The target is the repressor protein of phage PhiH1, a virus of halobacteria. Its site combines a helical surface with neighboring strands and loops, and the binder is an antibody Fv. All structures and binding effects here are computed rather than measured, and may be mistaken.

Target sequence: MRRHAEWMAHADERIVEFLADYGNHQPSQITDGLAELGPEMDYHPKYVGRRCRTLAAYGLLRNLGNGLYQVTDEGRAYLAGELDASELTRNDE

Starting binder: VH: QVQLVQSGAEVKKPGSSVKVSCKASGGSFRDYAIHWVRQAPGQGLEWMGIIAGDGSTTYYNQRFKGRVTITADESTSTAYMELSSLRSEDTAVYYCARPGGVRPTYSGLAVWGQGTLVTVSS VL: DIVMTQTPLSLSVTPGQPASISCRSSQSLEYDDGYSKLHWYLQKPGQSPQLLIYEVSNRFSGVPDRFSGSGSGTDFTLKISRVEAEDVGVYYCMQNTVNPATFGQGTKLEIK

Here is the predicted structure of the unmutated complex.
Amino acid sequence: MRRHAEWMAHADERIVEFLADYGNHQPSQITDGLAELGPEMDYHPKYVGRRCRTLAAYGLLRNLGNGLYQVTDEGRAYLAGELDASELTRNDE
Amino acid sequence: QVQLVQSGAEVKKPGSSVKVSCKASGGSFRDYAIHWVRQAPGQGLEWMGIIAGDGSTTYYNQRFKGRVTITADESTSTAYMELSSLRSEDTAVYYCARPGGVRPTYSGLAVWGQGTLVTVSS
Amino acid sequence: DIVMTQTPLSLSVTPGQPASISCRSSQSLEYDDGYSKLHWYLQKPGQSPQLLIYEVSNRFSGVPDRFSGSGSGTDFTLKISRVEAEDVGVYYCMQNTVNPATFGQGTKLEIK
Repeated sequence: MRRHAEWMAHADERIVEFLADYGNHQPSQITDGLAELGPEMDYHPKYVGRRCRTLAAYGLLRNLGNGLYQVTDEGRAYLAGELDASELTRNDE
Repeated sequence: QVQLVQSGAEVKKPGSSVKVSCKASGGSFRDYAIHWVRQAPGQGLEWMGIIAGDGSTTYYNQRFKGRVTITADESTSTAYMELSSLRSEDTAVYYCARPGGVRPTYSGLAVWGQGTLVTVSS
Repeated sequence: DIVMTQTPLSLSVTPGQPASISCRSSQSLEYDDGYSKLHWYLQKPGQSPQLLIYEVSNRFSGVPDRFSGSGSGTDFTLKISRVEAEDVGVYYCMQNTVNPATFGQGTKLEIK
């Protein structure tokens, strides 16, 4: 149903899903929240932070400032299986 | 292209309130947050708070909590900062600002409003 | 709150000479993504602040290459390789890793 891309890591879907379900958070808060949901989601906060930045560069998240990330309409479409993430281009320069 | 245009200067009496507006043009308002920063005459910059463009999240500097209310109206692409119980020490230029880029991937404040002078005098 | 300490607070420079401004934070600014959320702004007389450098060392669009930023952890530096008359104003460092975001006290640069 969801359409992954080669640029995506395994954690990316969980991060986007978490932000869609629980609202805007900082990477360390996302890390803690994912770990509470299951032991298979015990990621390092620095890794989650790097994934958030990459997800924002590809348009699935946006950086609000002060370390907060929010899911975009594109991120919600990805979660719904309505967007092919492999067709996204990086936009951080 | 991307601009933040603020409401005009105001003169207020102690004890009253002021509401400063910040209208964004260019880009999608919900894609970024609006920060509020003030500067008293001859002084440095002081961060007051932040609101997401869709109004979903706010944070306030604790120094202003209880007196500052920050709101956003996505339909008019306008953010507001209201400061209550004004004192002479609140005399300052109030700025709105936002992170830069089409989709902000960094947190530096690239776009600033022109500033709104609020003068509080008895 | 993270305290940002700038030195010097005032700087008088002959045109064409270099200038250097230091910013020290009370705790590490390295964010979870490996980048320090340390930014530099210039406020020219009578104007709003303008972004010069974001995330330590990235020049914002349109900023001349005579401006550079460096540093890590708690120690950061803004350098101007050759000061020009248009560089006059007050320079601020800012962190927004931790709420509330905080600014340094500012460094006034003037031409002698």

H: and L: mark the binder's heavy and light chains, each numbered sequentially; unprefixed residues belong to the target. Each mutant is built from and compared with the current lead, initially the starting binder.

L:Asp33, in CDR-L1, rests against helix residue Gly49. What happens to affinity when L:D33A is introduced?

Prediction: Affinity falls. The mutant cannot be placed reliably on the target, so its contacts are unknown. Aspartate's negative charge may suit a helix bearing Lys46, Arg50 and Arg53.

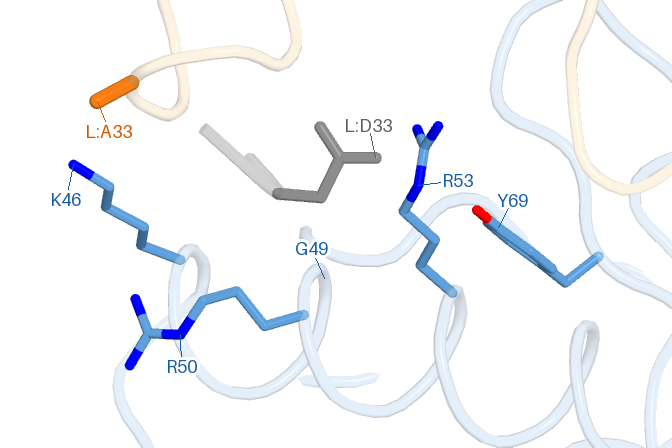
L:D33A is overlaid on the earlier pose near Lys46, Gly49, Arg50 and Arg53, with the old side chain gray, the new one orange and target residues blue. Throughout, dashed lines are the polar contacts of just the one model drawn; the discussion ignores those that don't recur across predictions.

H:Asp31, in CDR-H1, forms a salt bridge with Arg62. Is binding preserved, improved, or reduced following H:D31N?

Prediction: Reduced. The binding geometry is again uncertain. Asparagine is similar in size but neutral, which suggests that the charge matters.

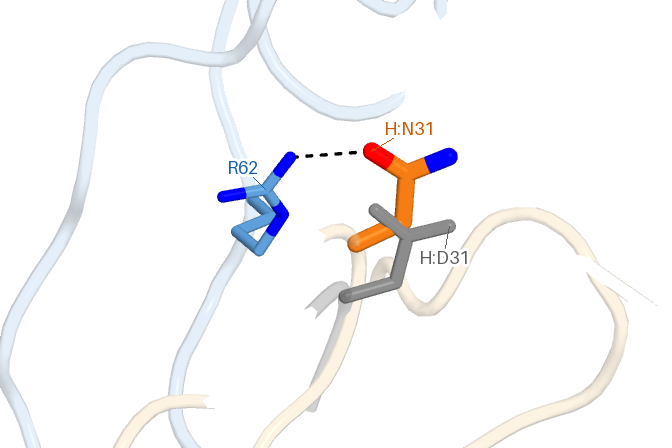
H:D31N is shown with Arg62.

H:Pro99, in CDR-H3, only grazes Leu64. Would H:P99L be expected to raise or lower binding?

Prediction: Raise it, most likely by a lot. Leucine lies against Asn63, Leu64 and Gly65, while H:His35 gains a hydrogen bond to the Leu64 backbone. The larger nonpolar side chain probably fills space that proline leaves open. This mutant becomes the current lead.

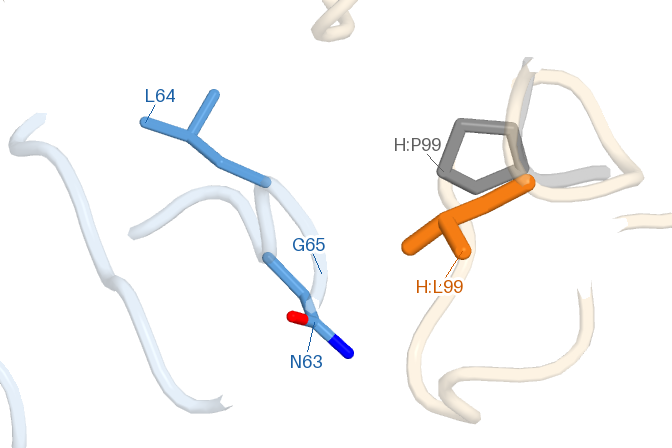
H:P99L is shown with Asn63, Leu64 and Gly65.

L:Val98, in CDR-L3, makes no lasting target contact. Evaluate L:V98G: better binder, worse binder, or equivalent?

Prediction: Better binder. Glycine merely brushes Gln26 and Asn66, but L:Tyr31 now meets Pro27 and recovers its hydrogen bond to the Gly67 backbone, and L:Glu30 regains its salt bridge with Lys46. Less bulk or more backbone freedom may let CDR-L1 settle. The substitution is carried forward.

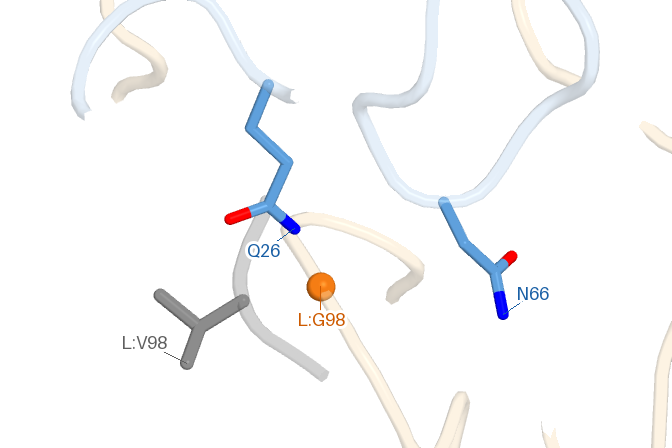
L:V98G is shown with Gln26 and Asn66.

H:Ile50, in CDR-H2, sits against Leu64. True or false: the H:I50R mutant binds less tightly than the current lead.

Prediction: True, it binds far less tightly. Arginine meets Asn66 instead, and the binder shifts, separating H:His35 from Gly65 and H:Ala52 from Leu64 and breaking H:Asp54's hydrogen bond to Gln70. A long, charged side chain probably fits poorly around nonpolar Leu64.

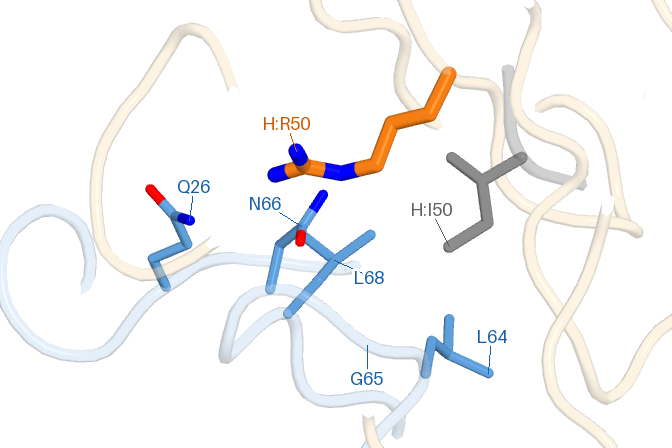
H:I50R is shown with Leu64, Gly65, Asn66 and Leu68.

H:Pro104, in CDR-H3, skims Asn63. What happens to affinity with H:P104V?

Prediction: Affinity holds about steady. Valine also skims Asn63. Gains elsewhere, such as H:Ile50 against Asn66, seem to offset losses, such as L:Asp32 against Pro45. The current lead keeps proline.

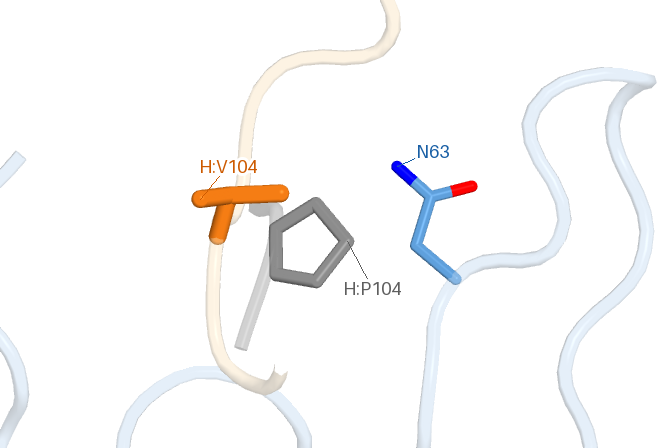
H:P104V is shown with Asn63.

H:Leu99 presses against Asn63 and Gly65 in the current lead. Is binding preserved, improved, or reduced following H:L99D?

Prediction: Reduced. Aspartate makes only glancing contact with Leu64, Gly65 and Asn66, and both H:His35's hydrogen bond and H:Ile50's packing at Leu64 disappear. Like proline, aspartate probably fills this space poorly, and its charge is costly to bury.

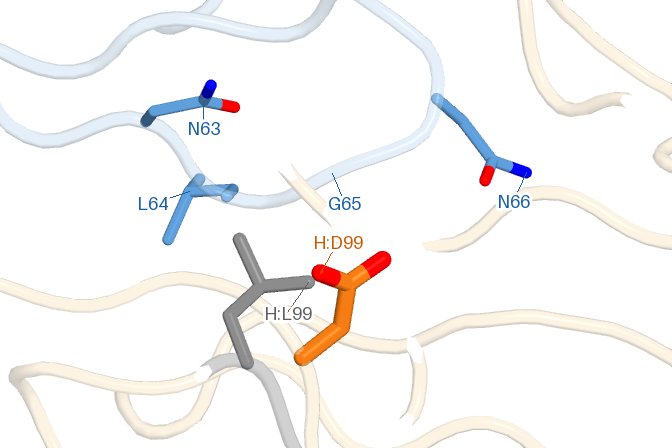
H:L99D is shown with Asn63, Leu64, Gly65 and Asn66.

H:Pro104 skims Asn63, while L:Thr97, in CDR-L3, lightly touches Gln26, Asn66 and Gly67. Would H:P104V together with L:T97I be expected to raise or lower binding?

Prediction: Raise it, most likely. Valine now meets Glu93, and H:Thr105 gains a hydrogen bond and packing with Arg53, although H:Tyr59 leaves Leu68. Since H:P104V alone changes little, the benefit seems to need L:T97I, by itself or in combination. Isoleucine's faint contacts with Asn66 and Gly67 do not explain why. Both substitutions join the current lead.

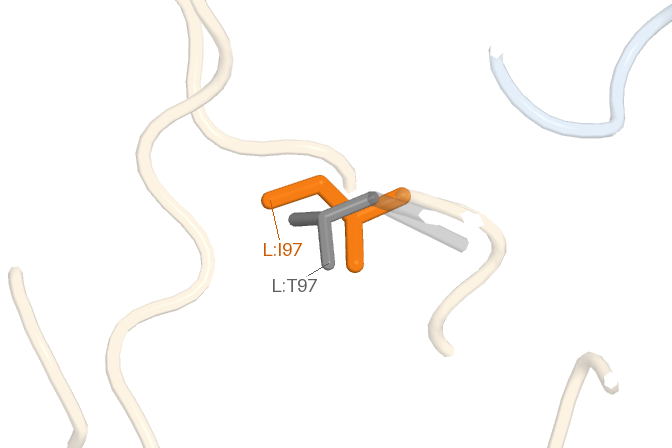
L:T97I is shown, with no target residue near enough to draw.

H:Ser56, in CDR-H2, hydrogen-bonds to Asn24 and Gln70, and L:Tyr35, in CDR-L1, leans on Arg53. Evaluate H:S56H with L:Y35Q: better binder, worse binder, or equivalent?

Prediction: Worse binder. Histidine finds no stable partner, glutamine scarcely reaches Arg53, and H:Asp31 loses its salt bridge, despite new contacts from H:Tyr59. Histidine may be too bulky for serine's place, and glutamine lacks tyrosine's broad face, but their effects cannot be separated.

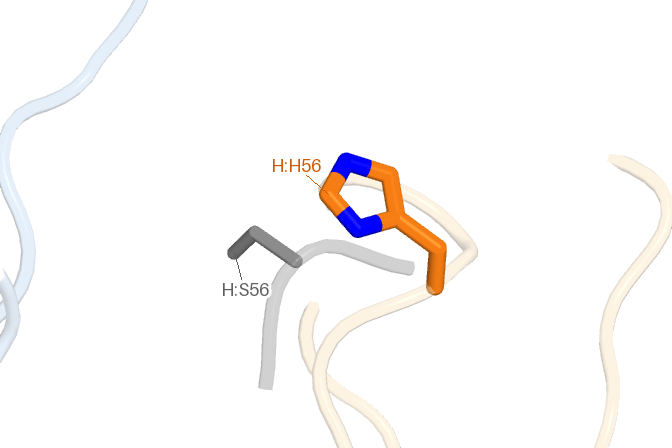
H:S56H is shown with the earlier binder overlaid on the new pose and no target residue near enough to draw.

H:His35, in CDR-H1, hydrogen-bonds to the Leu64 backbone and lies against Gly65. True or false: the H:H35D mutant binds less tightly than the current lead.

Prediction: True, and by a wide margin. Aspartate holds no target contact, H:Ile50 loses Leu64 and Asn66, and H:Leu99 loses Asn63. The short acid probably cannot replace histidine's backbone bond and unsettles the surrounding packing.

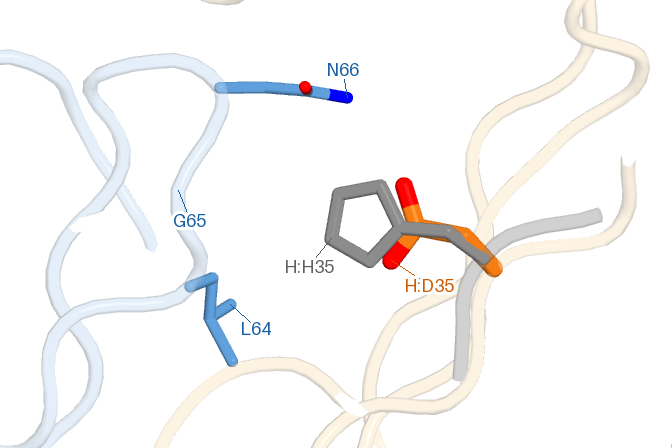
H:H35D is shown with Leu64, Gly65 and Asn66.

H:Thr105, in CDR-H3, hydrogen-bonds to Arg53 through both backbone and side chain, and nestles against Arg53 and Ala57. L:Tyr35 also leans on Arg53. What happens to affinity when H:T105N and L:Y35E are introduced together?

Prediction: Affinity falls sharply. Both new residues still touch Arg53, and the backbone bond survives, but threonine's side-chain bond and Ala57 contact vanish, and L:Tyr31 leaves Tyr69. Glutamate forms no salt bridge. Shape may matter more than added charge here, though neither substitution is tested alone.

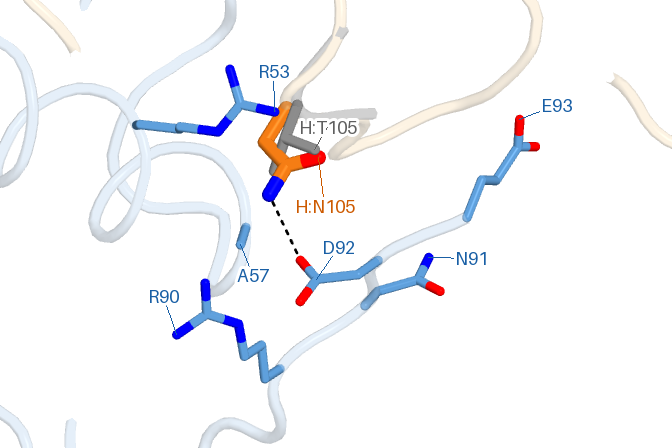
H:T105N is shown with Arg53, Ala57 and Arg90 through Glu93.

H:Arg103, in CDR-H3, lies along Gly59 and Asn91 and hydrogen-bonds to the Thr89 backbone. Is binding preserved, improved, or reduced following H:R103Y?

Prediction: Reduced. Tyrosine retains only Asn91. Elsewhere, Arg62 switches its salt bridge from H:Asp31 to H:Asp54, which loses its bond to Gln70. A rigid, neutral ring probably cannot follow arginine's path to Thr89.

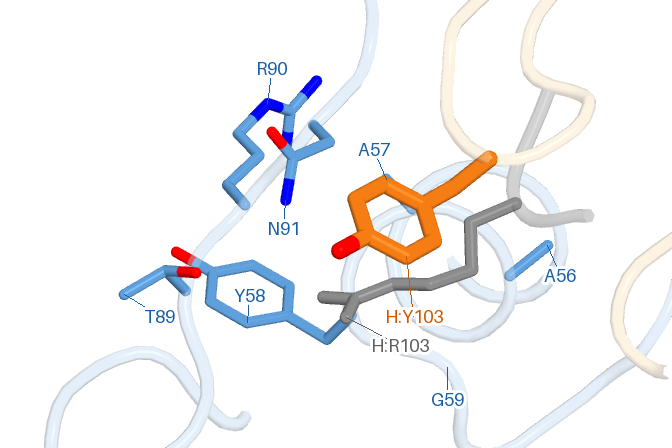
H:R103Y is shown with Gly59, Thr89 and Asn91.

L:Asn99, in CDR-L3, touches Asn66 and hydrogen-bonds to it. Would L:N99T be expected to raise or lower binding?

Prediction: Neither; it would likely leave binding about unchanged. Threonine loses the packing but keeps the hydrogen bond, which may be this position's main contribution. The current lead retains asparagine.

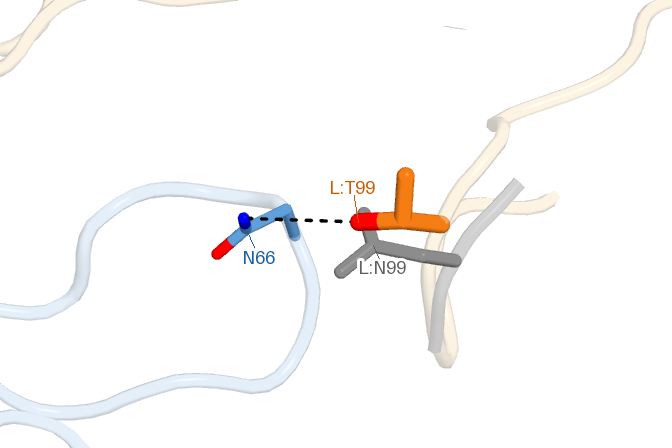
L:N99T is shown with Asn66.

H:Arg103 contacts Gly59, Asn91 and the Thr89 backbone. Evaluate H:R103K: better binder, worse binder, or equivalent?

Prediction: Roughly equivalent. Lysine keeps those contacts, including the hydrogen bond, and also touches Ala57 and Tyr58. A long, flexible, positive side chain seems sufficient. Arginine stays in the current lead.

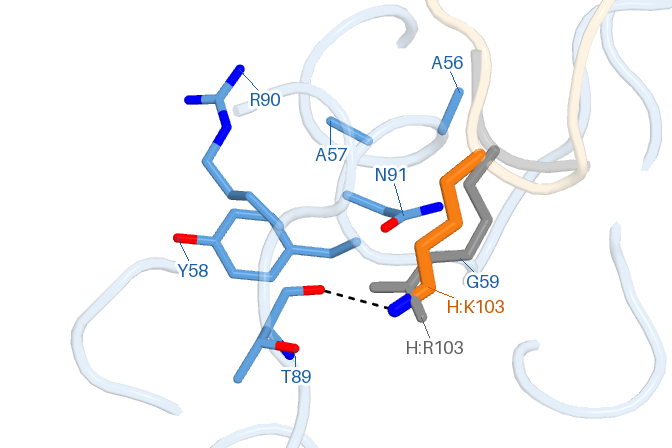
H:R103K is shown with Ala57, Tyr58, Gly59, Thr89 and Asn91.

H:Leu99 rests on Asn63 and Gly65, while H:Arg103 reaches Gly59, Thr89 and Asn91. True or false: the mutant combining H:L99P and H:R103D binds less tightly than the current lead.

Prediction: True, it binds less tightly. Proline has no consistent contact, aspartate only grazes Glu93, and Arg62 again trades H:Asp31 for H:Asp54. Lost packing and the lost Thr89 bond may both contribute, in unknown shares.

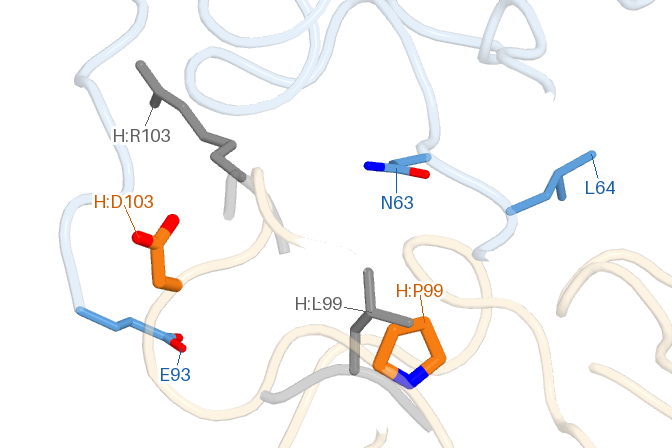
H:L99P and H:R103D are shown with Asn63, Leu64 and Glu93, the earlier binder overlaid on the new pose.

The best design overall carries H:P99L, H:P104V, L:T97I and L:V98G. It is predicted to bind far better than the starting binder, and its interface is modelled with confidence.

Final binder: VH: QVQLVQSGAEVKKPGSSVKVSCKASGGSFRDYAIHWVRQAPGQGLEWMGIIAGDGSTTYYNQRFKGRVTITADESTSTAYMELSSLRSEDTAVYYCARLGGVRVTYSGLAVWGQGTLVTVSS VL: DIVMTQTPLSLSVTPGQPASISCRSSQSLEYDDGYSKLHWYLQKPGQSPQLLIYEVSNRFSGVPDRFSGSGSGTDFTLKISRVEAEDVGVYYCMQNIGNPATFGQGTKLEIK

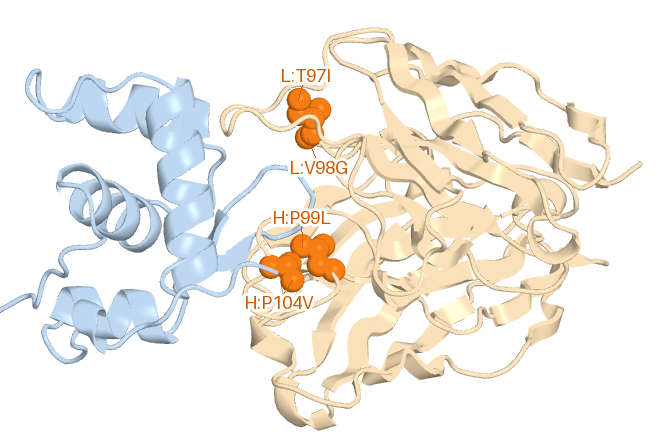
The final complex shows the target in pale blue, the binder in pale orange and the side chains that differ from the start as orange spheres.

Against this target, the predictions favor a close fit from Asn63 to Asn66: nonpolar H:Leu99 and H:Ile50 for packing, H:His35 for the Leu64 backbone, and a small hydrogen-bonding residue, asparagine or threonine, at L:99. They also favor glycine at L:98 and the pairing of L:Ile97 with H:Val104, perhaps for indirect reasons.

Around that center, they favor acids at H:31, facing Arg62, and L:33, facing the basic helix, plus arginine or lysine at H:103. Paired substitutions suggest, less firmly, keeping H:Ser56 beside Asn24 and Gln70, and H:Thr105 and L:Tyr35 against Arg53. The predictions disfavor tyrosine at H:103, proline at H:99 and, above all, the charged replacements tried near Leu64, at H:35, H:50 and H:99.